# Mutating a minibinder against FlgB

A single histidine sat among the helical residues of this binding site, within hydrogen-bonding reach of two binder helices. It belonged to FlgB, a flagellar basal body rod protein from Betaproteobacteria. The rest of the site mixed leucines, valines and methionines with polar and charged side chains.

Target sequence: MIEKTEAVTTQMLKLALDAASLNHEAIANNIANVNTPGYAPVRVNFDEQLAGLRETLEQGGRVKADMLAGIQPVFEREATPVDIESDRTAALDMETAKLAQNTVHYEALLKVAGMRMSMVNSAINEGKR

The starting design was a three-helix minibinder of 67 residues: MDEEEIEAFFAFLIITIQELGKAGGNVEAVFEKFKKGMKKISKNPELNEKFLKIVEEIKKAYEELKK

Predicted structure:
């Protein structure tokens, strides 16, 4: 019981943290290449894969392990390079904002992981009686 | 019972936080959606109160970023 419950939410946290780490890498690459002619920005494909999970959870449902099968954050290169100088300035501003948001996002996930461990351990101890 | 509800709240919270990771997300609107959904997961008032406190801590972190 505990292992099955922990496995699903643990896997969700791992996927989300992995996605945030990849996103940091993608943003860093976009910033480093903002002045590179012909460079097309990269993003992380992850949130689109969560639509079914989101719908289930919004209705009060439970996530099953098989719903996580095949979900994996991956890099995707955008189709259109940023080649116009004014667009590069706006792109840099946007990537910088994304970097700050991703840092807080990653920290929020770590906080959730800690809070979850504390609350699950308390529930397990109460159930042992 | 309590354990499954705790895990369901955390699963929903993780998905909610993913929504905030998108550029241009409205922090307040996203967490209001989470608060409404919490009632579908559990009627336990103590559990709901604990998760409301967790939400406020996370909102605080996001709001501090903007400062």
């Amino acid at each position: 019981m505990i292992e099955k419950t922990e496995a699903v939410t643990t896997q969700m946290l791992k996927l989300a943290l992995d996605a945030a780490s990849l996103n940091h890498e993608a943003i860093a690459n976009n910033i480093a290449n903002v002045n590179t002619p012909g460079y097309a920005p990269v993003r992380v494909n992850f949130d689109e894969q969560l639509a079914g999970l989101r719908e289930t959870l919004e209705q009060g449902g439970r996530v099953k392990a098989d719903m996580l099968a095949g979900i994996q954050p991956v890099f995707e290169r955008e189709a259109t390079p940023v080649d116009i100088e004014s667009d590069r300035t706006a792109a840099l501003d946007m990537e910088t904002a994304k970097l700050a948001q991703n840092t807080v996002h990653y920290e929020a996930l770590l906080k959730v992981a800690g809070m979850r461990m504390s609350m699950v351990n308390s529930a397990i101890n109460e159930g042992k009686r | 019972m309590d354990e499954e509800e705790i895990e369901a709240f955390f699963a929903f919270l993780i998905i909610t936080i993913q929504e905030l990771g998108k550029a241009g997300g409205n922090v307040e609107a996203v967490f209001e959606k989470f608060k409404k959904g919490m009632k579908k997961i559990s009627k336990n008032p103590e559990l709901n109160e604990k998760f409301l406190k967790i939400v406020e801590e996370i909102k605080k972190a996001y709001e501090e970023l903007k400062k």

Binder helices 1 and 3 made most of the contacts, and both reached that histidine, target H105. A script chose the mutations, and each mutant was built from and compared with the current lead, the best design up to that point. All structures and outcomes here were computed predictions, not measurements.

## A8K

Binder A8, in helix 1, rested against target R62. Our calculations indicated that A8K disfavored complex formation. The lysine only grazed target G60, while binder I15 lost target L57 and binder E57 lost its salt bridge to target K111. A long, positive side chain was probably a poor neighbor for the arginine.

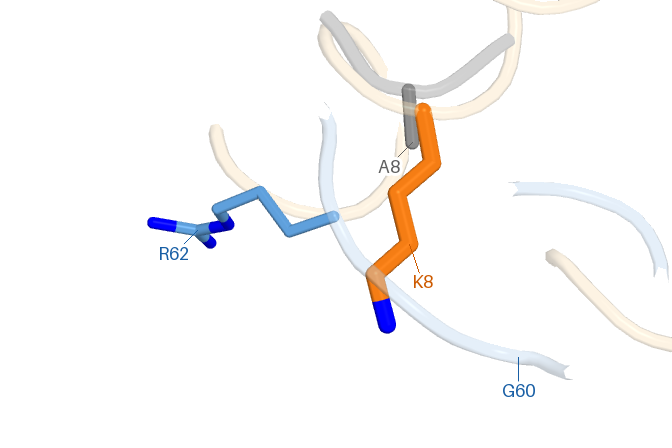
A8K is shown with the old side chain in gray, the new one in orange, and target G60 and R62 in blue. Only one of the repeated predictions is pictured each time, with dashes for its possible hydrogen bonds; the description keeps to bonds found in a majority of the models.

## A29K

Binder A29, in helix 2, had no consistent contact with FlgB. A29K was predicted to be an affinity-neutral change. The lysine found no partner either, which likely explained the indifference, and the starting design remained the current lead.

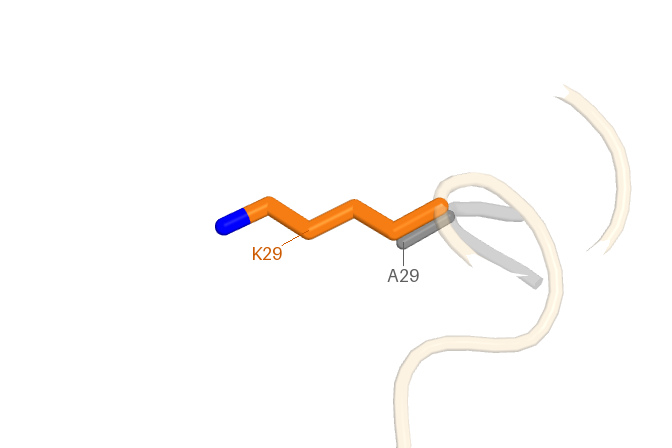
A29K is shown with no target residue near enough to draw.

## F12Y, A23P and I54L

Binder F12 in helix 1 lay against target L57 and E58, loop residue A23 brushed target Q101, and I54 in helix 3 met target M115. With all three mutations, the modelled complex formed more readily, and this mutant became the current lead.

Binder Y12 made only faint contacts and P23 no lasting ones, but L54 reached target K111, V112 and M115. Nearby, binder F51 gained target M115 and binder I58 gained target A108. Closer nonpolar packing along helix 3 was a plausible cause, although no mutation was tested alone.

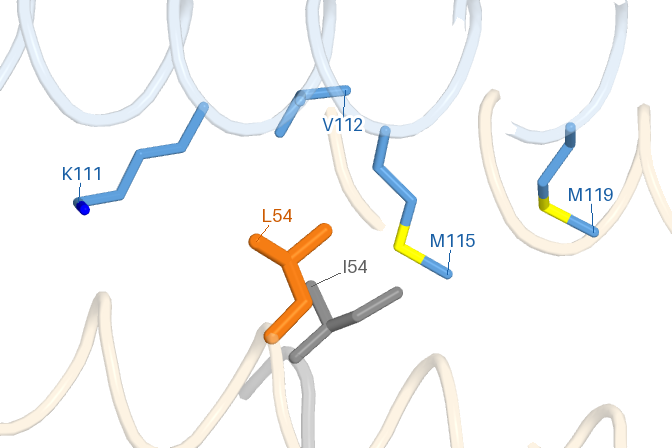
I54L is shown with target K111, V112, M115 and M119.

## F10Q, I14A and L54V

In helix 1, binder F10 touched target T9, V112, M115, R116 and M119, and binder I14 touched target M12 and L13. Binder L54 covered target K111, V112 and M115. Together, the mutations were predicted to make the binder less sticky toward FlgB.

The glutamine hydrogen-bonded to the backbone of target V112 but lost R116 and M119. The alanine scarcely reached FlgB, and the valine kept only target K111. The combined loss of hydrophobic surface probably outweighed the new bond.

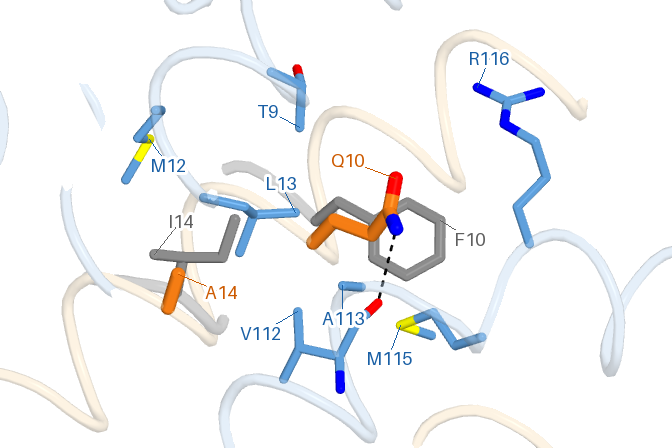
F10Q and I14A are shown with target residues including M12, L13, V112, M115 and R116.

## I6T

Binder I6, early in helix 1, leaned on target M119. The calculations indicated that I6T was neutral toward complex formation. Threonine kept that contact, suggesting that a large hydrophobic side chain was unnecessary here. The mutation was not carried forward.

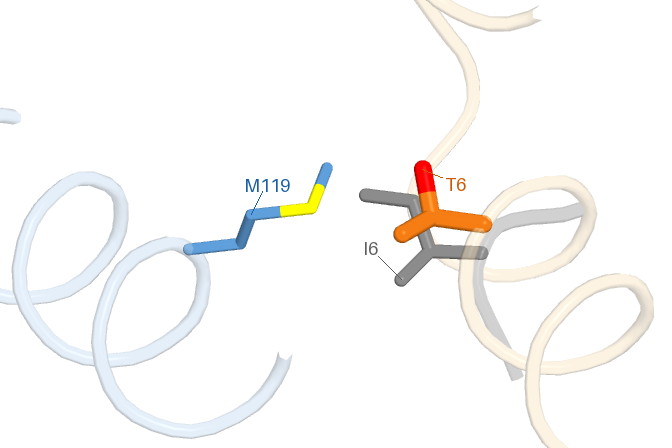
I6T is shown beside target M119.

## I17Y

Binder I17, in helix 1, fitted against target A108 and L109. I17Y was predicted to reduce affinity sharply. Tyrosine retained both neighbors and hydrogen-bonded to the backbone of target H105. However, binder Q18 lost its own hydrogen bond to that histidine and its contact with target L50, and binder I15 lost target L57. The ring may have been too bulky for this spot, displacing the surrounding helix.

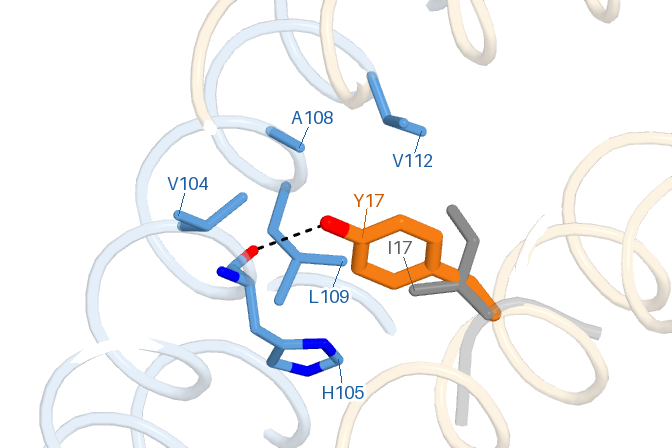
I17Y is shown with target V104, H105, A108, L109 and V112.

## E3Q, E19S and L20E

Along binder helix 1, E3 touched target K4, E19 lay near the like charge of target E58, and L20 made a backbone hydrogen bond to target Q101. After the three mutations, the complex was predicted to form less readily.

The glutamine met target I2, the serine skimmed target R54, and the new glutamate held no stable contact. Binder I17 also lost target A108. Putting a charge in place of leucine may have unsettled the helix end, but the individual effects could not be separated.

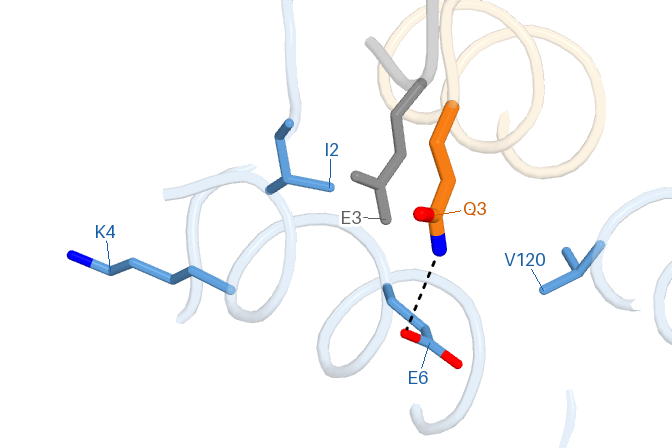
E3Q is shown with target I2, K4, E6 and V120.

## G21I

Binder G21, at the end of helix 1, made only glancing contact with target Q101. G21I rendered the binder stickier in the prediction and joined F12Y, A23P and I54L in the current lead.

Isoleucine settled against target H105, and binder E19 gained a salt bridge with target R54. The added side chain probably filled space that glycine had left empty, and replacing a flexible glycine may also have steadied the helix.

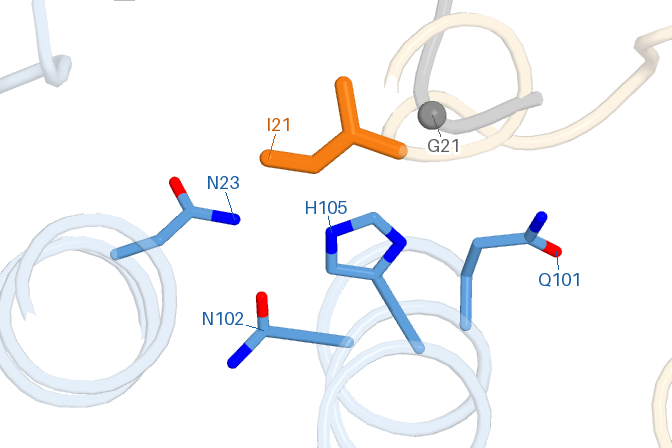
G21I is shown with target N23, Q101, N102 and H105.

## A8K, K22E and V30E

Binder A8 touched target R62, loop residue K22 brushed target Q101, and V30 in helix 2 had no regular partner on FlgB. Our calculations indicated that this combination disfavored complex formation.

The new lysine stayed against target R62 and hydrogen-bonded to the backbone of target G60, while the glutamates made little or no contact. Binder K33 lost its salt bridge to target E58, and binder I15 lost target L57. A8K probably contributed, since it had been unfavorable alone.

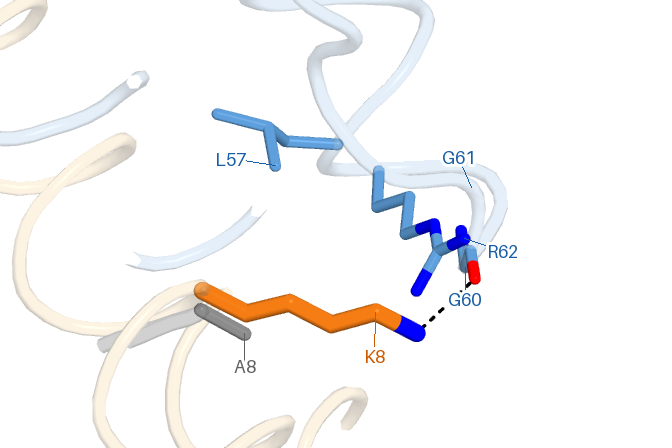
A8K is shown with target L57, G60, G61 and R62.

## A11I

Binder A11, midway along helix 1, nestled against target M12 and L57. A11I was computed to be an affinity-reducing change. Isoleucine added target T9 and V63 as neighbors, but binder I15 lost target M12 and L57, and binder I17 lost target A108. The branched side chain seemed to act as a wedge, gaining contacts at the expense of others along the helix.

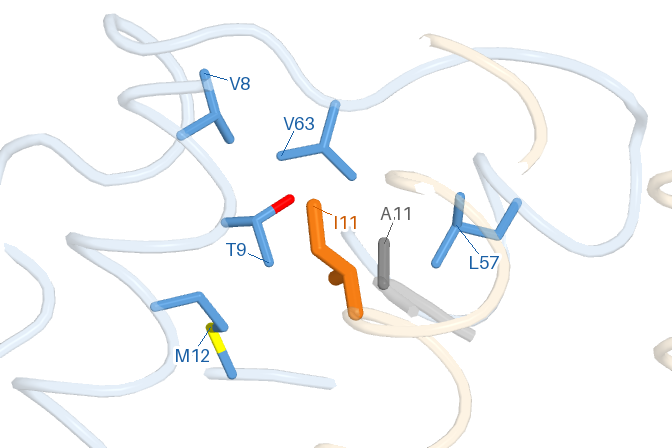
A11I is shown with target V8, T9, M12, L57 and V63.

## Y62L

Binder Y62, in helix 3, lay against target Q101 and V104 and hydrogen-bonded to target H105. With Y62L, the modelled complex formed less readily. Leucine touched target V104, E107 and A108 but had no hydroxyl to offer the histidine. Nonpolar contact alone apparently could not replace the tyrosine's ring and hydrogen bond.

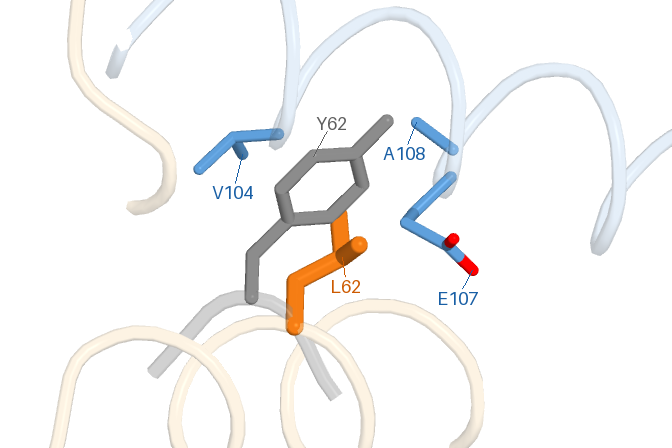
Y62L is shown with target V104, E107 and A108, with the old binder overlaid on the new pose.

## E3T, E4K and L54M

Binder E3 touched target I2 and sat near the like charge of target E6, while binder E4 grazed target M1 and R62. Binder L54 met target K111, V112 and M115. The three mutations left the binder no more or less sticky in the prediction and were not kept.

The threonine and lysine made only marginal contacts, and the methionine lay against target M115 and M119. The start of helix 1 seemed tolerant and methionine a workable substitute, though opposing effects might have cancelled.

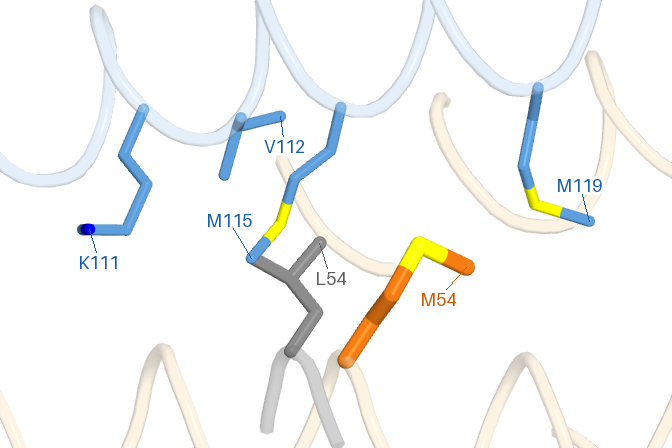
L54M is shown with target K111, V112, M115 and M119.

## F10L

Binder F10 spanned target V112, M115, R116 and M119. By our calculations, F10L was neutral toward complex formation, and the current lead kept phenylalanine. Leucine touched target T9 and R116, while binder I14 picked up target V112. A smaller hydrophobic residue appeared sufficient, perhaps because its neighbor one turn along the helix compensated.

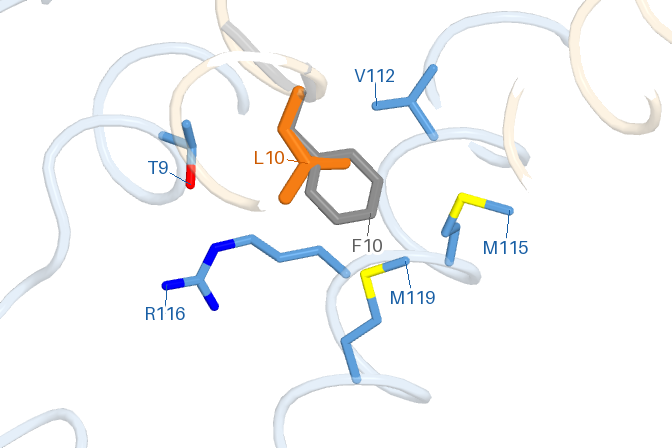
F10L is shown with target T9, V112, M115, R116 and M119.

## Y62D

Binder Y62 combined contacts at target Q101 and V104 with its hydrogen bond to target H105. Y62D was predicted to lower affinity. The short, charged aspartate kept only target V104, and in helix 1, binder I15 and Q18 lost target L57 and L50 respectively. As with leucine, the bond to the histidine disappeared, supporting the inference that tyrosine's reach and hydroxyl mattered.

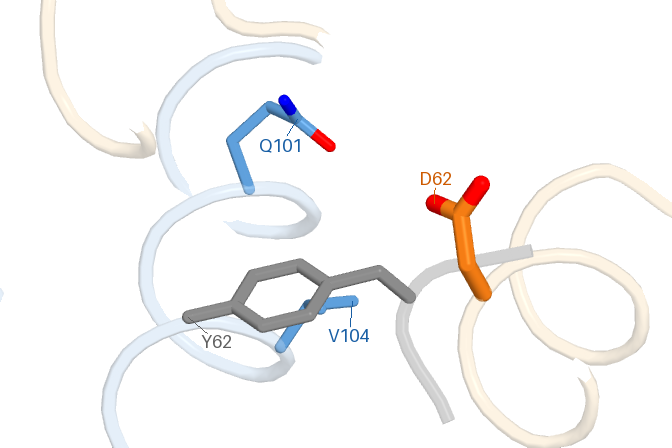
Y62D is shown with target Q101 and V104, with the old binder overlaid on the new pose.

## E7S, I14V and L20N

Binder E7, in helix 1, touched target T5 and E6, hydrogen-bonded to target T9 and formed a salt bridge with target R116. Binder I14 met target M12 and L13, and binder L20 made a backbone hydrogen bond to target Q101. With these mutations, the complex was predicted to form far less readily.

Serine kept the hydrogen bond but lost the salt bridge, valine retained only target L13, and asparagine merely brushed target Q101. Binder I15 also lost target L50 and L57. Weakening several points along one helix probably explained the size of the drop.

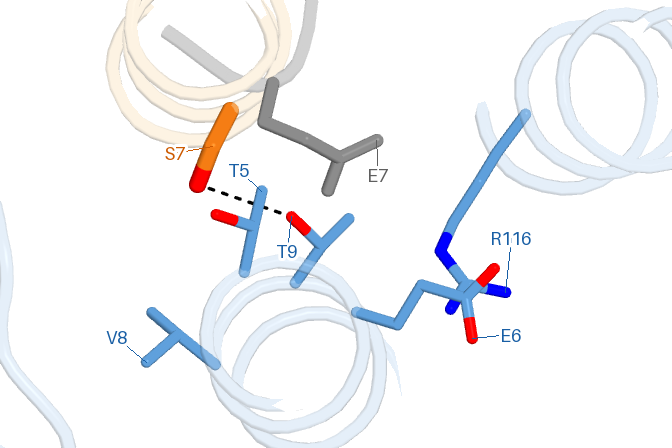
E7S is shown with target T5, E6, V8, T9 and R116.

## E7K

This mutant reversed the charge of binder E7, the partner of target T9 and R116. E7K made the binder less sticky in the model. Lysine touched only target T5, forfeiting both the hydrogen bond and the salt bridge. Repulsion from the arginine may have turned it away.

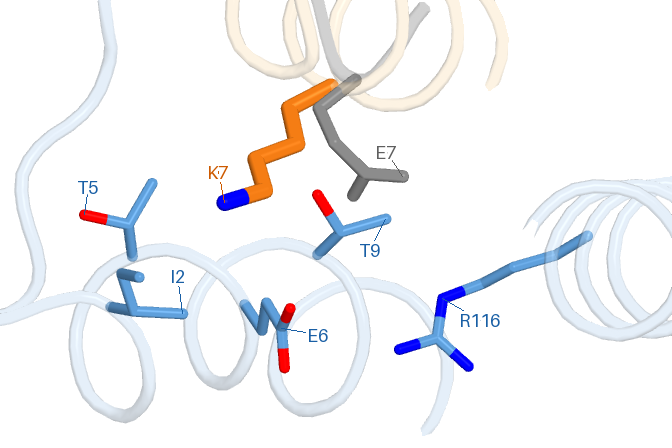
E7K is shown with target I2, T5, E6, T9 and R116.

## E7Y

Here an aromatic residue replaced binder E7 amid target T5, E6, T9 and R116. Our calculations indicated that E7Y disfavored complex formation. Tyrosine touched all of these and target V120, with a hydrogen bond to target E6 and a backbone one to target T9. Like serine and lysine, however, it made no salt bridge, suggesting that charge pairing counted for more here than added contact.

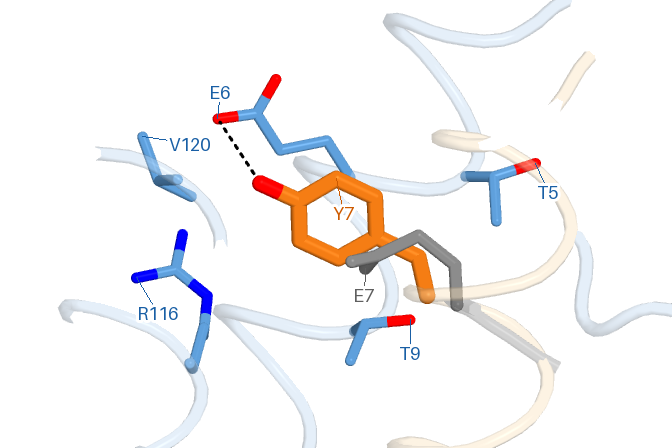
E7Y is shown with target T5, E6, T9, R116 and V120.

## The design carrying F12Y, G21I, A23P and I54L

The best design overall was the lead established by G21I: MDEEEIEAFFAYLIITIQELIKPGGNVEAVFEKFKKGMKKISKNPELNEKFLKLVEEIKKAYEELKK

It was predicted to bind better than the starting design, and its interface was modelled with confidence. In this structure, binder P23 lay against target A97, K98 and Q101, contacts it had lacked when first introduced.

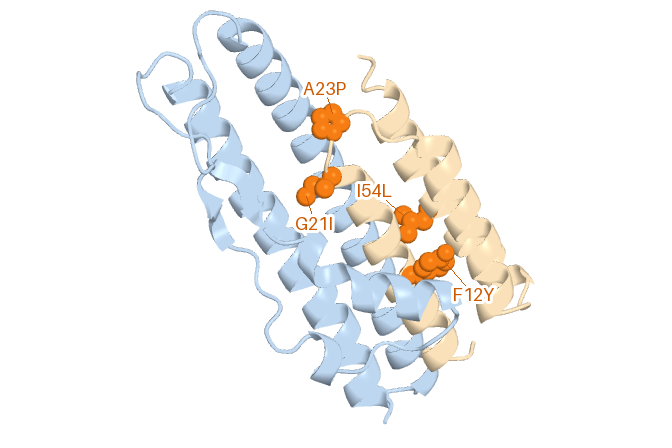
The whole final complex is shown with the target in pale blue, the binder in pale orange, and the side chains that differ from the start as orange spheres.

## What FlgB wanted from a binder

The predictions favored surrounding target H105, with hydrogen bonds from binder Q18 and Y62 and nonpolar contact from binder I21. They also favored glutamate at binder position 7, paired with target R116. Single mutations supported the choices at positions 7, 21 and 62, whereas the case for Q18 rested on contacts alone.

Between these anchors, the models preferred hydrophobic side chains of well-matched size: alanine at binder positions 8 and 11, phenylalanine or leucine at 10, and isoleucine at 17. Isoleucine at 14 and leucine or methionine at 54 also appeared suitable, though they were tested only in combinations. Binder I15 was never mutated, but every mutant that lost its contact with target L57 was predicted to bind worse.

The predictions argued against lysine at binder position 8, extra bulk at 11 and especially 17, and shrinking several hydrophobic residues together. They also disfavored giving up the negative charge at 7 or the tyrosine at 62, even when the replacement made new contacts of its own.